Researcher: An isoleucine on a helix of the target sits among side chains from all three CDRs of our nanobody. The target is the bacillithiol system redox-active protein YtxJ from Bacteroidota: MKDWTSLNQISQIDDIKAVQGYSLIFKHSTRCSISMMAKRTFERYWDVIPDRVSLYFLDLINHRDISAYIAETFHVHHESPQILLIKDGECILDASHGDISADEVAEVINA

The starting nanobody is: QVQLQESGGGLVQAGGSLRLSCTYSGQTSSIVAMGWFRQAPGKERETVATIFLRNGVTQYADAVKGRFTISRDNAKDTVYLEMNSLKPEDTAVYYCASQPGDADDDADLNWGQGTQVTVSS

Predicted structure:
């Protein structure tokens, strides 16, 4: 059963960088209604993503330092909403706004 | 700057239909998404439906899914909200909003002035 882990400490990003396997980071603003709806829509269809993927969300407004550290660590320009799929410490997929798709995440993992 | 003009509101009986229109103009190349929102008296504004302009992806609030449809006409720079099977609880002022690519907050959106929808029982 899928559940989000909240990103609220910089050290969690270091942990994600060090892990072997898949992690998904969903960055969104809790003050932008369109971003919040994108997250709900992603959740509606996320059963296609394998359970072995660790799922993280970032409340971007309250954690701009973590957002900046994600961009630096994985070399992906910040956007909002945005997903990053991390495999073995490297970002292998990023998508923003209307490009965010649970199906695409599953396709990349199964490729 | 982006300007938005809503139209199509009015009074309708429960079970009826309305179509709202939102025409956008100005610096429209910065717009990544359009949304319909509503606010009933004494309640917080809520998101009803969104559409991403690049690829046409639509998203809906649970309360309206299956009853409301957001769509756009690129030739007319217009976004629509088709509202079917209307209920008294749909009574609200409906707002159109545009999202620039750098928006992080609803305050960063461009908002229309709103159009009243009243659903009588």

Modeller: That is target I34; numbering runs sequentially along each chain, not by an antibody scheme. All structures are predicted, and each edit's effect is judged from the computed interface, not measured. Each variant builds on the best design so far, the template.

Researcher: Binder A33 in CDR1 rests against that isoleucine. What does A33R do?

Modeller: It is predicted to impair binding severely, and the nanobody has no reliable placement. A long, charged side chain probably cannot fit where a methyl group meets I34.

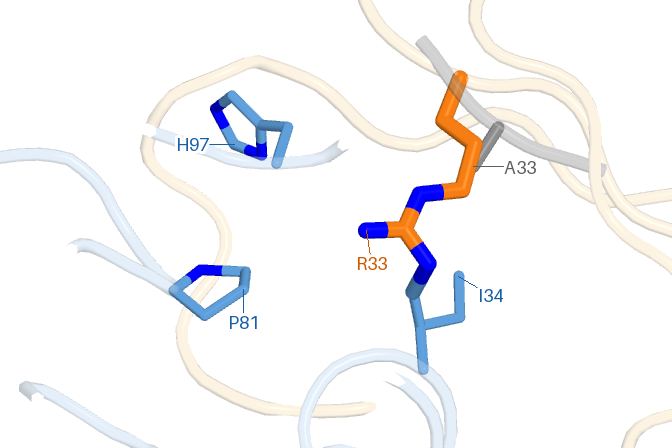
A33R beside target I34, P81 and H97, with the old side chain gray, the new one orange and target residues blue. Throughout, dashed lines are the polar contacts of just the one model drawn; the discussion ignores those that don't recur across predictions.

Researcher: In CDR3, D106 touches target C32 and hydrogen-bonds to the R31 backbone and to S33, both backbone and side chain. Binder L109 grazes target I34. What about D106Y with L109F?

Modeller: The predicted effect is strongly negative, with no dependable complex to inspect. Losing aspartate's hydrogen bonds could explain it, but this pair doesn't separate the edits.

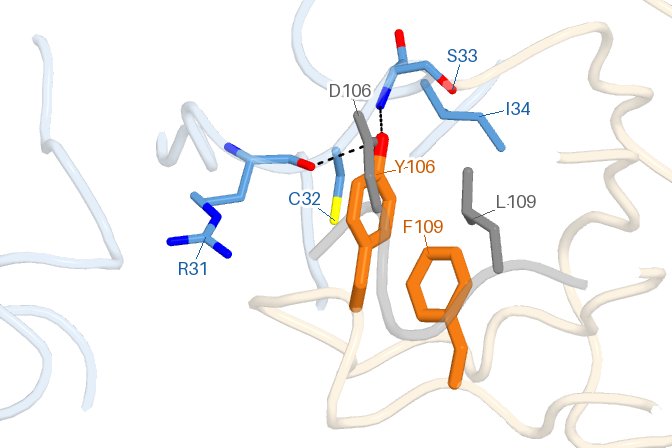
D106Y and L109F with target R31, C32, S33 and I34.

Researcher: And D106I alone, against the same target stretch?

Modeller: It underperforms badly in silico, again without a trustworthy placement. Isoleucine's side chain cannot accept hydrogen bonds, which probably matters beside target S33.

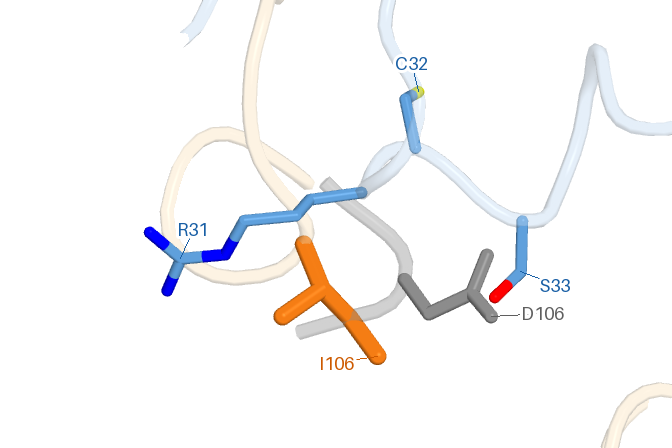
D106I with target R31, C32 and S33.

Researcher: In CDR2, T50 touches target I34, and Q59 lies along target M37, A38 and T41. How do T50Y and Q59Y fare together?

Modeller: Predicted binding is essentially unchanged, so the template stays. Y50 meets target S33 and I34, while Y59 keeps M37 and T41. Hydrogen bonds appear to target S33, S80 and H97, but the salt bridge to R44 and the hydrogen bond to Y45 disappear. Gains and losses may cancel.

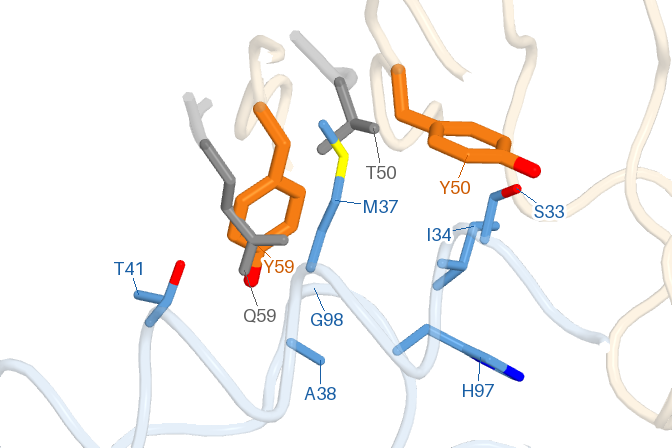
T50Y and Q59Y with target S33, I34, M37, A38 and T41.

Researcher: R54 in CDR2 forms a salt bridge with target D99. What happens with R54L?

Modeller: The predicted effect is neutral, and the edit isn't kept. Leucine makes no lasting target contact, suggesting that the bridge contributes little.

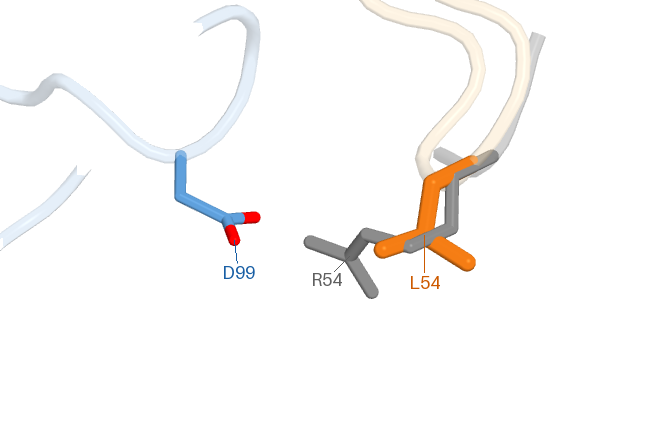
R54L with target D99.

Researcher: In CDR3, Q99 leans on target I34, while A103 has no persistent partner. What of Q99R with A103S?

Modeller: The variant performs about like the template in silico and isn't adopted. R99 keeps target I34, adds C32 and hydrogen-bonds to the S80 backbone; binder S103 stays unengaged. The contacts don't explain the lack of gain.

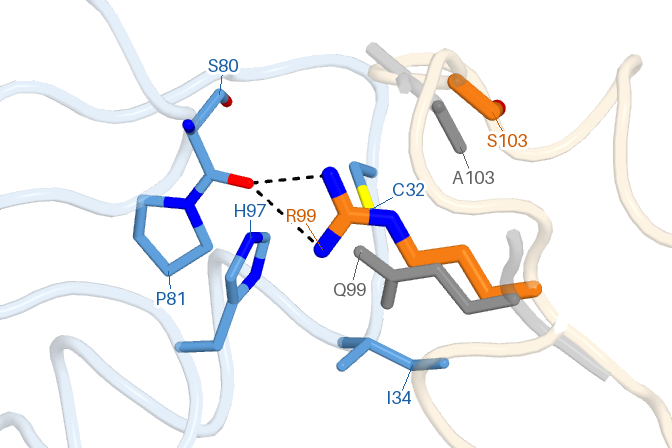
Q99R and A103S with target C32, I34, S80, P81 and H97.

Researcher: Back at binder D106 and its bonds to target R31 and S33, what does D106S do?

Modeller: It is predicted to diminish binding sharply, leaving the complex uncertain. Serine is polar, but may lack the necessary reach or charge.

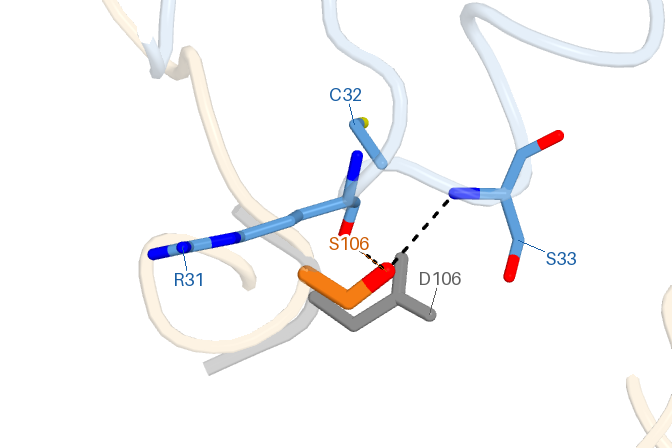
D106S with target R31, C32 and S33.

Researcher: And D106T, facing those same residues?

Modeller: The predicted effect is again strongly negative, with no reliable structure. A hydroxyl seems a poor substitute for a carboxylate here. Target S33 begins a helix, where exposed backbone amides often favor a negative charge.

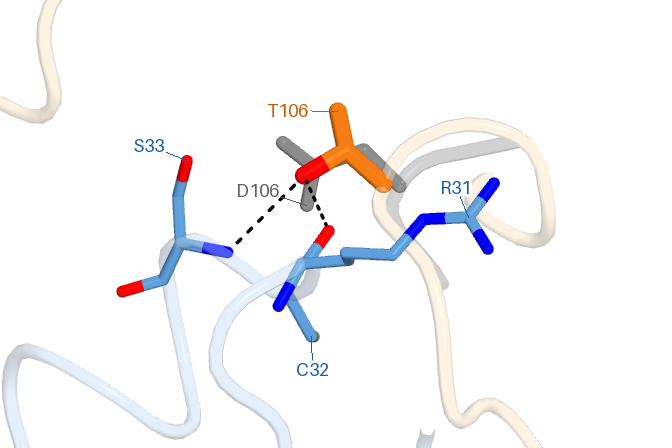
D106T with target R31, C32 and S33.

Researcher: D104 in CDR3 touches target I61, forms a salt bridge with R64 and hydrogen-bonds through its backbone to S29. What about D104E?

Modeller: It is predicted to improve binding and becomes the template. The contacts are the same, so they don't explain the gain, though glutamate's extra length may let it meet target R64 more comfortably.

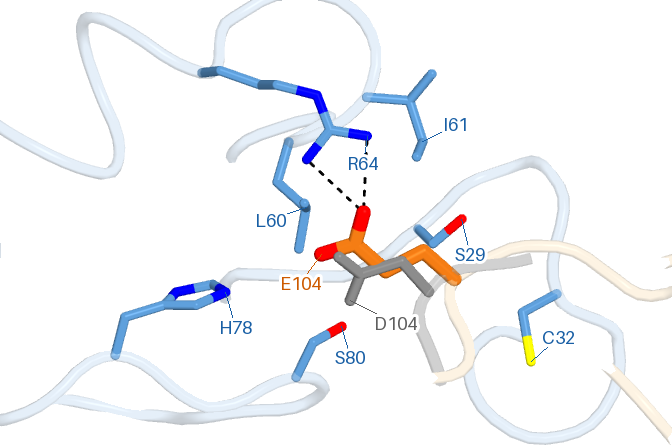
D104E with target S29, I61, R64 and H78.

Researcher: F52 in CDR2 sits against target I34, H97 and G98. How does F52Q compare?

Modeller: It underperforms the new template in silico. Glutamine hydrogen-bonds to the target G98 backbone but gives up I34 and H97. This patch probably prefers a broad ring.

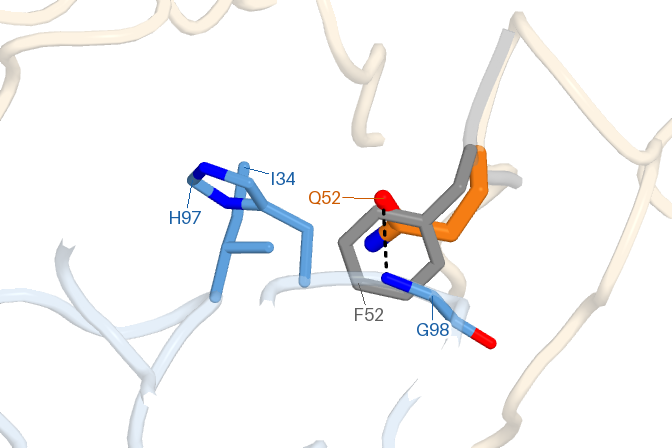
F52Q with target I34, H97 and G98.

Researcher: What about Q99I, where the binder's glutamine touches target I34?

Modeller: The predicted effect is negative. The I34 contact persists, and new ones form elsewhere, but binder A33, N55 and Q59 lose contacts with target I34, G98 and T41, respectively. The branched side chain may shift the interface unfavorably.

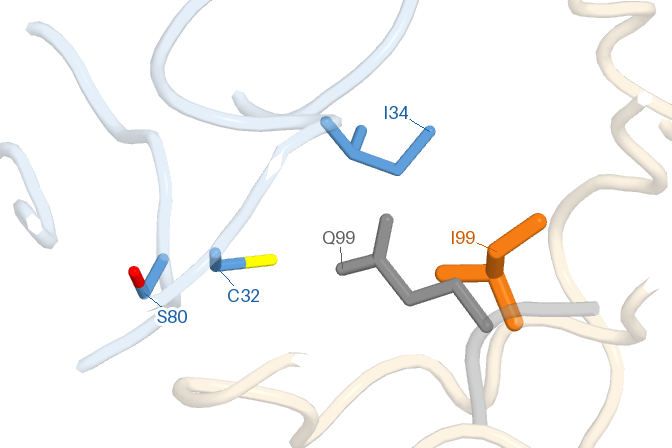
Q99I with target C32, I34 and S80.

Researcher: Binder E104 engages target S29, I61 and R64, and its neighbor D105 lies against target R31. What do E104L and D105L do?

Modeller: Together they are predicted to impair binding. L104 keeps the backbone bond to target S29 and touches L60, while L105 meets target R31 and I61. The lost R64 salt bridge may outweigh the new packing, though either edit could be responsible.

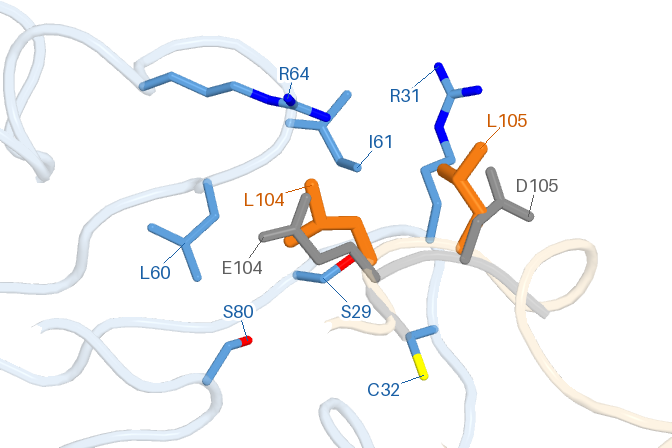
E104L and D105L with target S29, R31, L60, I61 and R64.

Researcher: Binder T50 contacts target I34. How does T50V fare?

Modeller: It outperforms the template in silico and is carried forward with D104E. Valine touches both target I34 and M37, and swapping a hydroxyl for a methyl plausibly suits that greasy pair. Elsewhere, binder E104 gains a hydrogen bond to target H78, while binder A33 and F37 lose contacts.

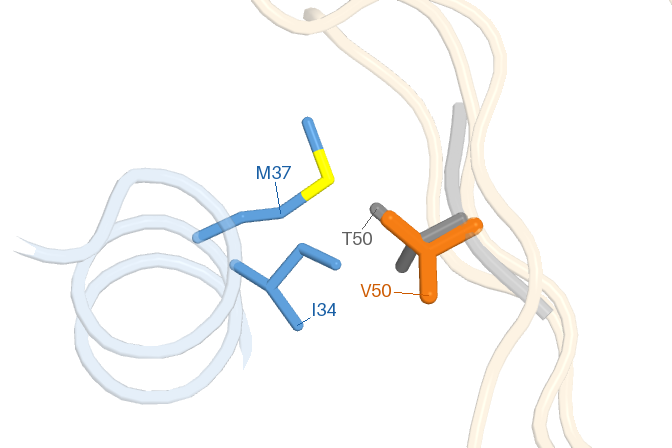
T50V with target I34 and M37.

Researcher: And F52Y, at the ring that meets target I34, H97 and G98?

Modeller: It is predicted to boost binding and joins the template. Tyrosine keeps target H97 and G98 but leaves I34, which binder L109 now contacts. Retaining a ring probably helps, given the glutamine result, but no new hydrogen bond explains the advantage over phenylalanine.

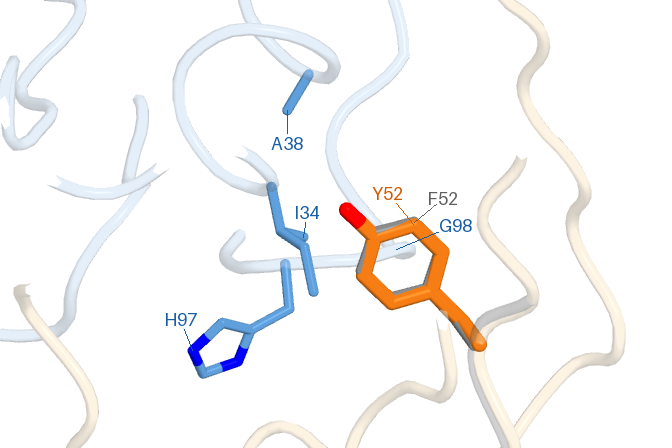
F52Y with target I34, A38, H97 and G98.

Researcher: Binder D106 still engages target R31, C32 and S33. What does D106H do on this template?

Modeller: It falls far short of the template in silico. Histidine keeps hydrogen bonds to target R31 and S33, but loses the one to the S33 backbone and the close fit against C32 and S33. Its ring seems ill suited to the start of that helix.

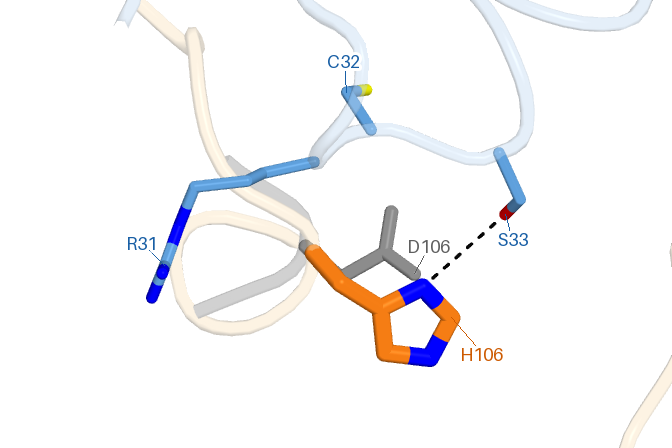
D106H with target R31, C32 and S33.

Researcher: V57 in CDR2 only brushes target G98. What if V57M accompanies D106S, at the aspartate bonded to target R31 and S33?

Modeller: The pair is predicted to diminish binding greatly. M57 remains marginal, and S106 hydrogen-bonds to the target R31 and S33 backbones. Since D106S alone is so costly on the starting design, it is the likelier cause, suggesting that hydrogen bonds without the carboxylate aren't enough.

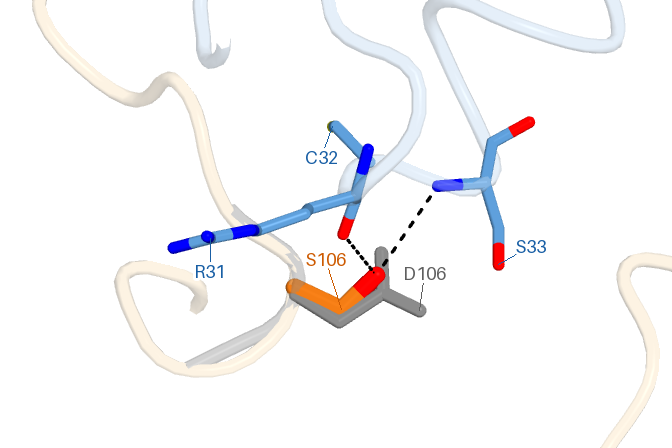
D106S with target R31, C32 and S33.

Researcher: V32 in CDR1 touches target H97, and A103 in CDR3 just skims target S80. What about V32T with A103M?

Modeller: The predicted effect is positive, and both are kept. T32 still touches target H97. M103 reaches target I34, P81 and H97, and its backbone hydrogen-bonds to S80. Binder D102 also bonds to S80, though near the like charge of target E79, while binder Q99 and L109 leave I34. Methionine may fill a hollow and anchor the loop, but neither edit is tested alone.

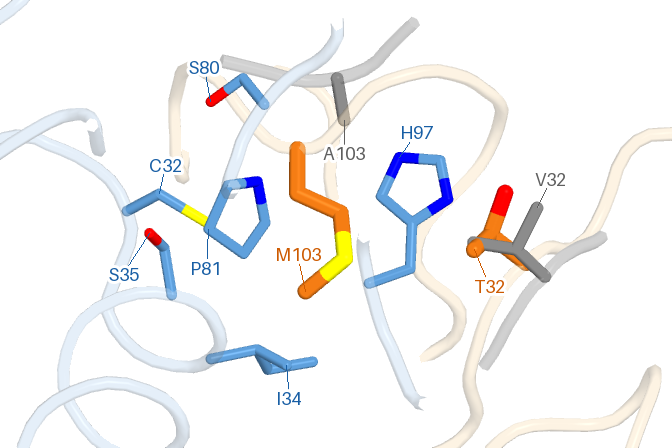
V32T and A103M with target I34, S80, P81 and H97.

Researcher: Which design is best overall?

Modeller: That variant, carrying V32T, T50V, F52Y, A103M and D104E. It far outperforms the start in silico, with a confidently predicted interface: QVQLQESGGGLVQAGGSLRLSCTYSGQTSSITAMGWFRQAPGKERETVAVIYLRNGVTQYADAVKGRFTISRDNAKDTVYLEMNSLKPEDTAVYYCASQPGDMEDDADLNWGQGTQVTVSS

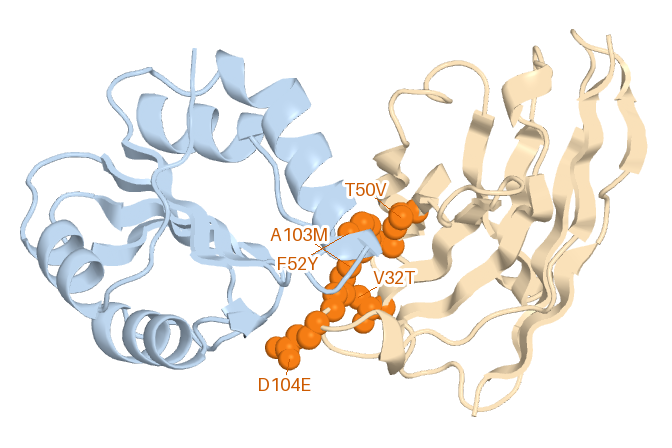
The whole final complex, target pale blue and binder pale orange, with side chains that differ from the start as orange spheres.

Researcher: So what does this target want from a binder?

Modeller: Above all, the predictions favor aspartate at binder 106, against target R31 to S33; every replacement tried does far worse. They prefer glutamate at 104, facing target R64, valine at 50, against target I34 and M37, and an aromatic ring at 52, preferably tyrosine, over target H97 and G98. Methionine at 103, among target I34, P81 and H97, is favored jointly with threonine at 32. The salt bridge from binder R54 looks dispensable. The predictions argue against arginine at binder 33, glutamine at 52, isoleucine at 99, and replacing both acids at 104 and 105 with leucine.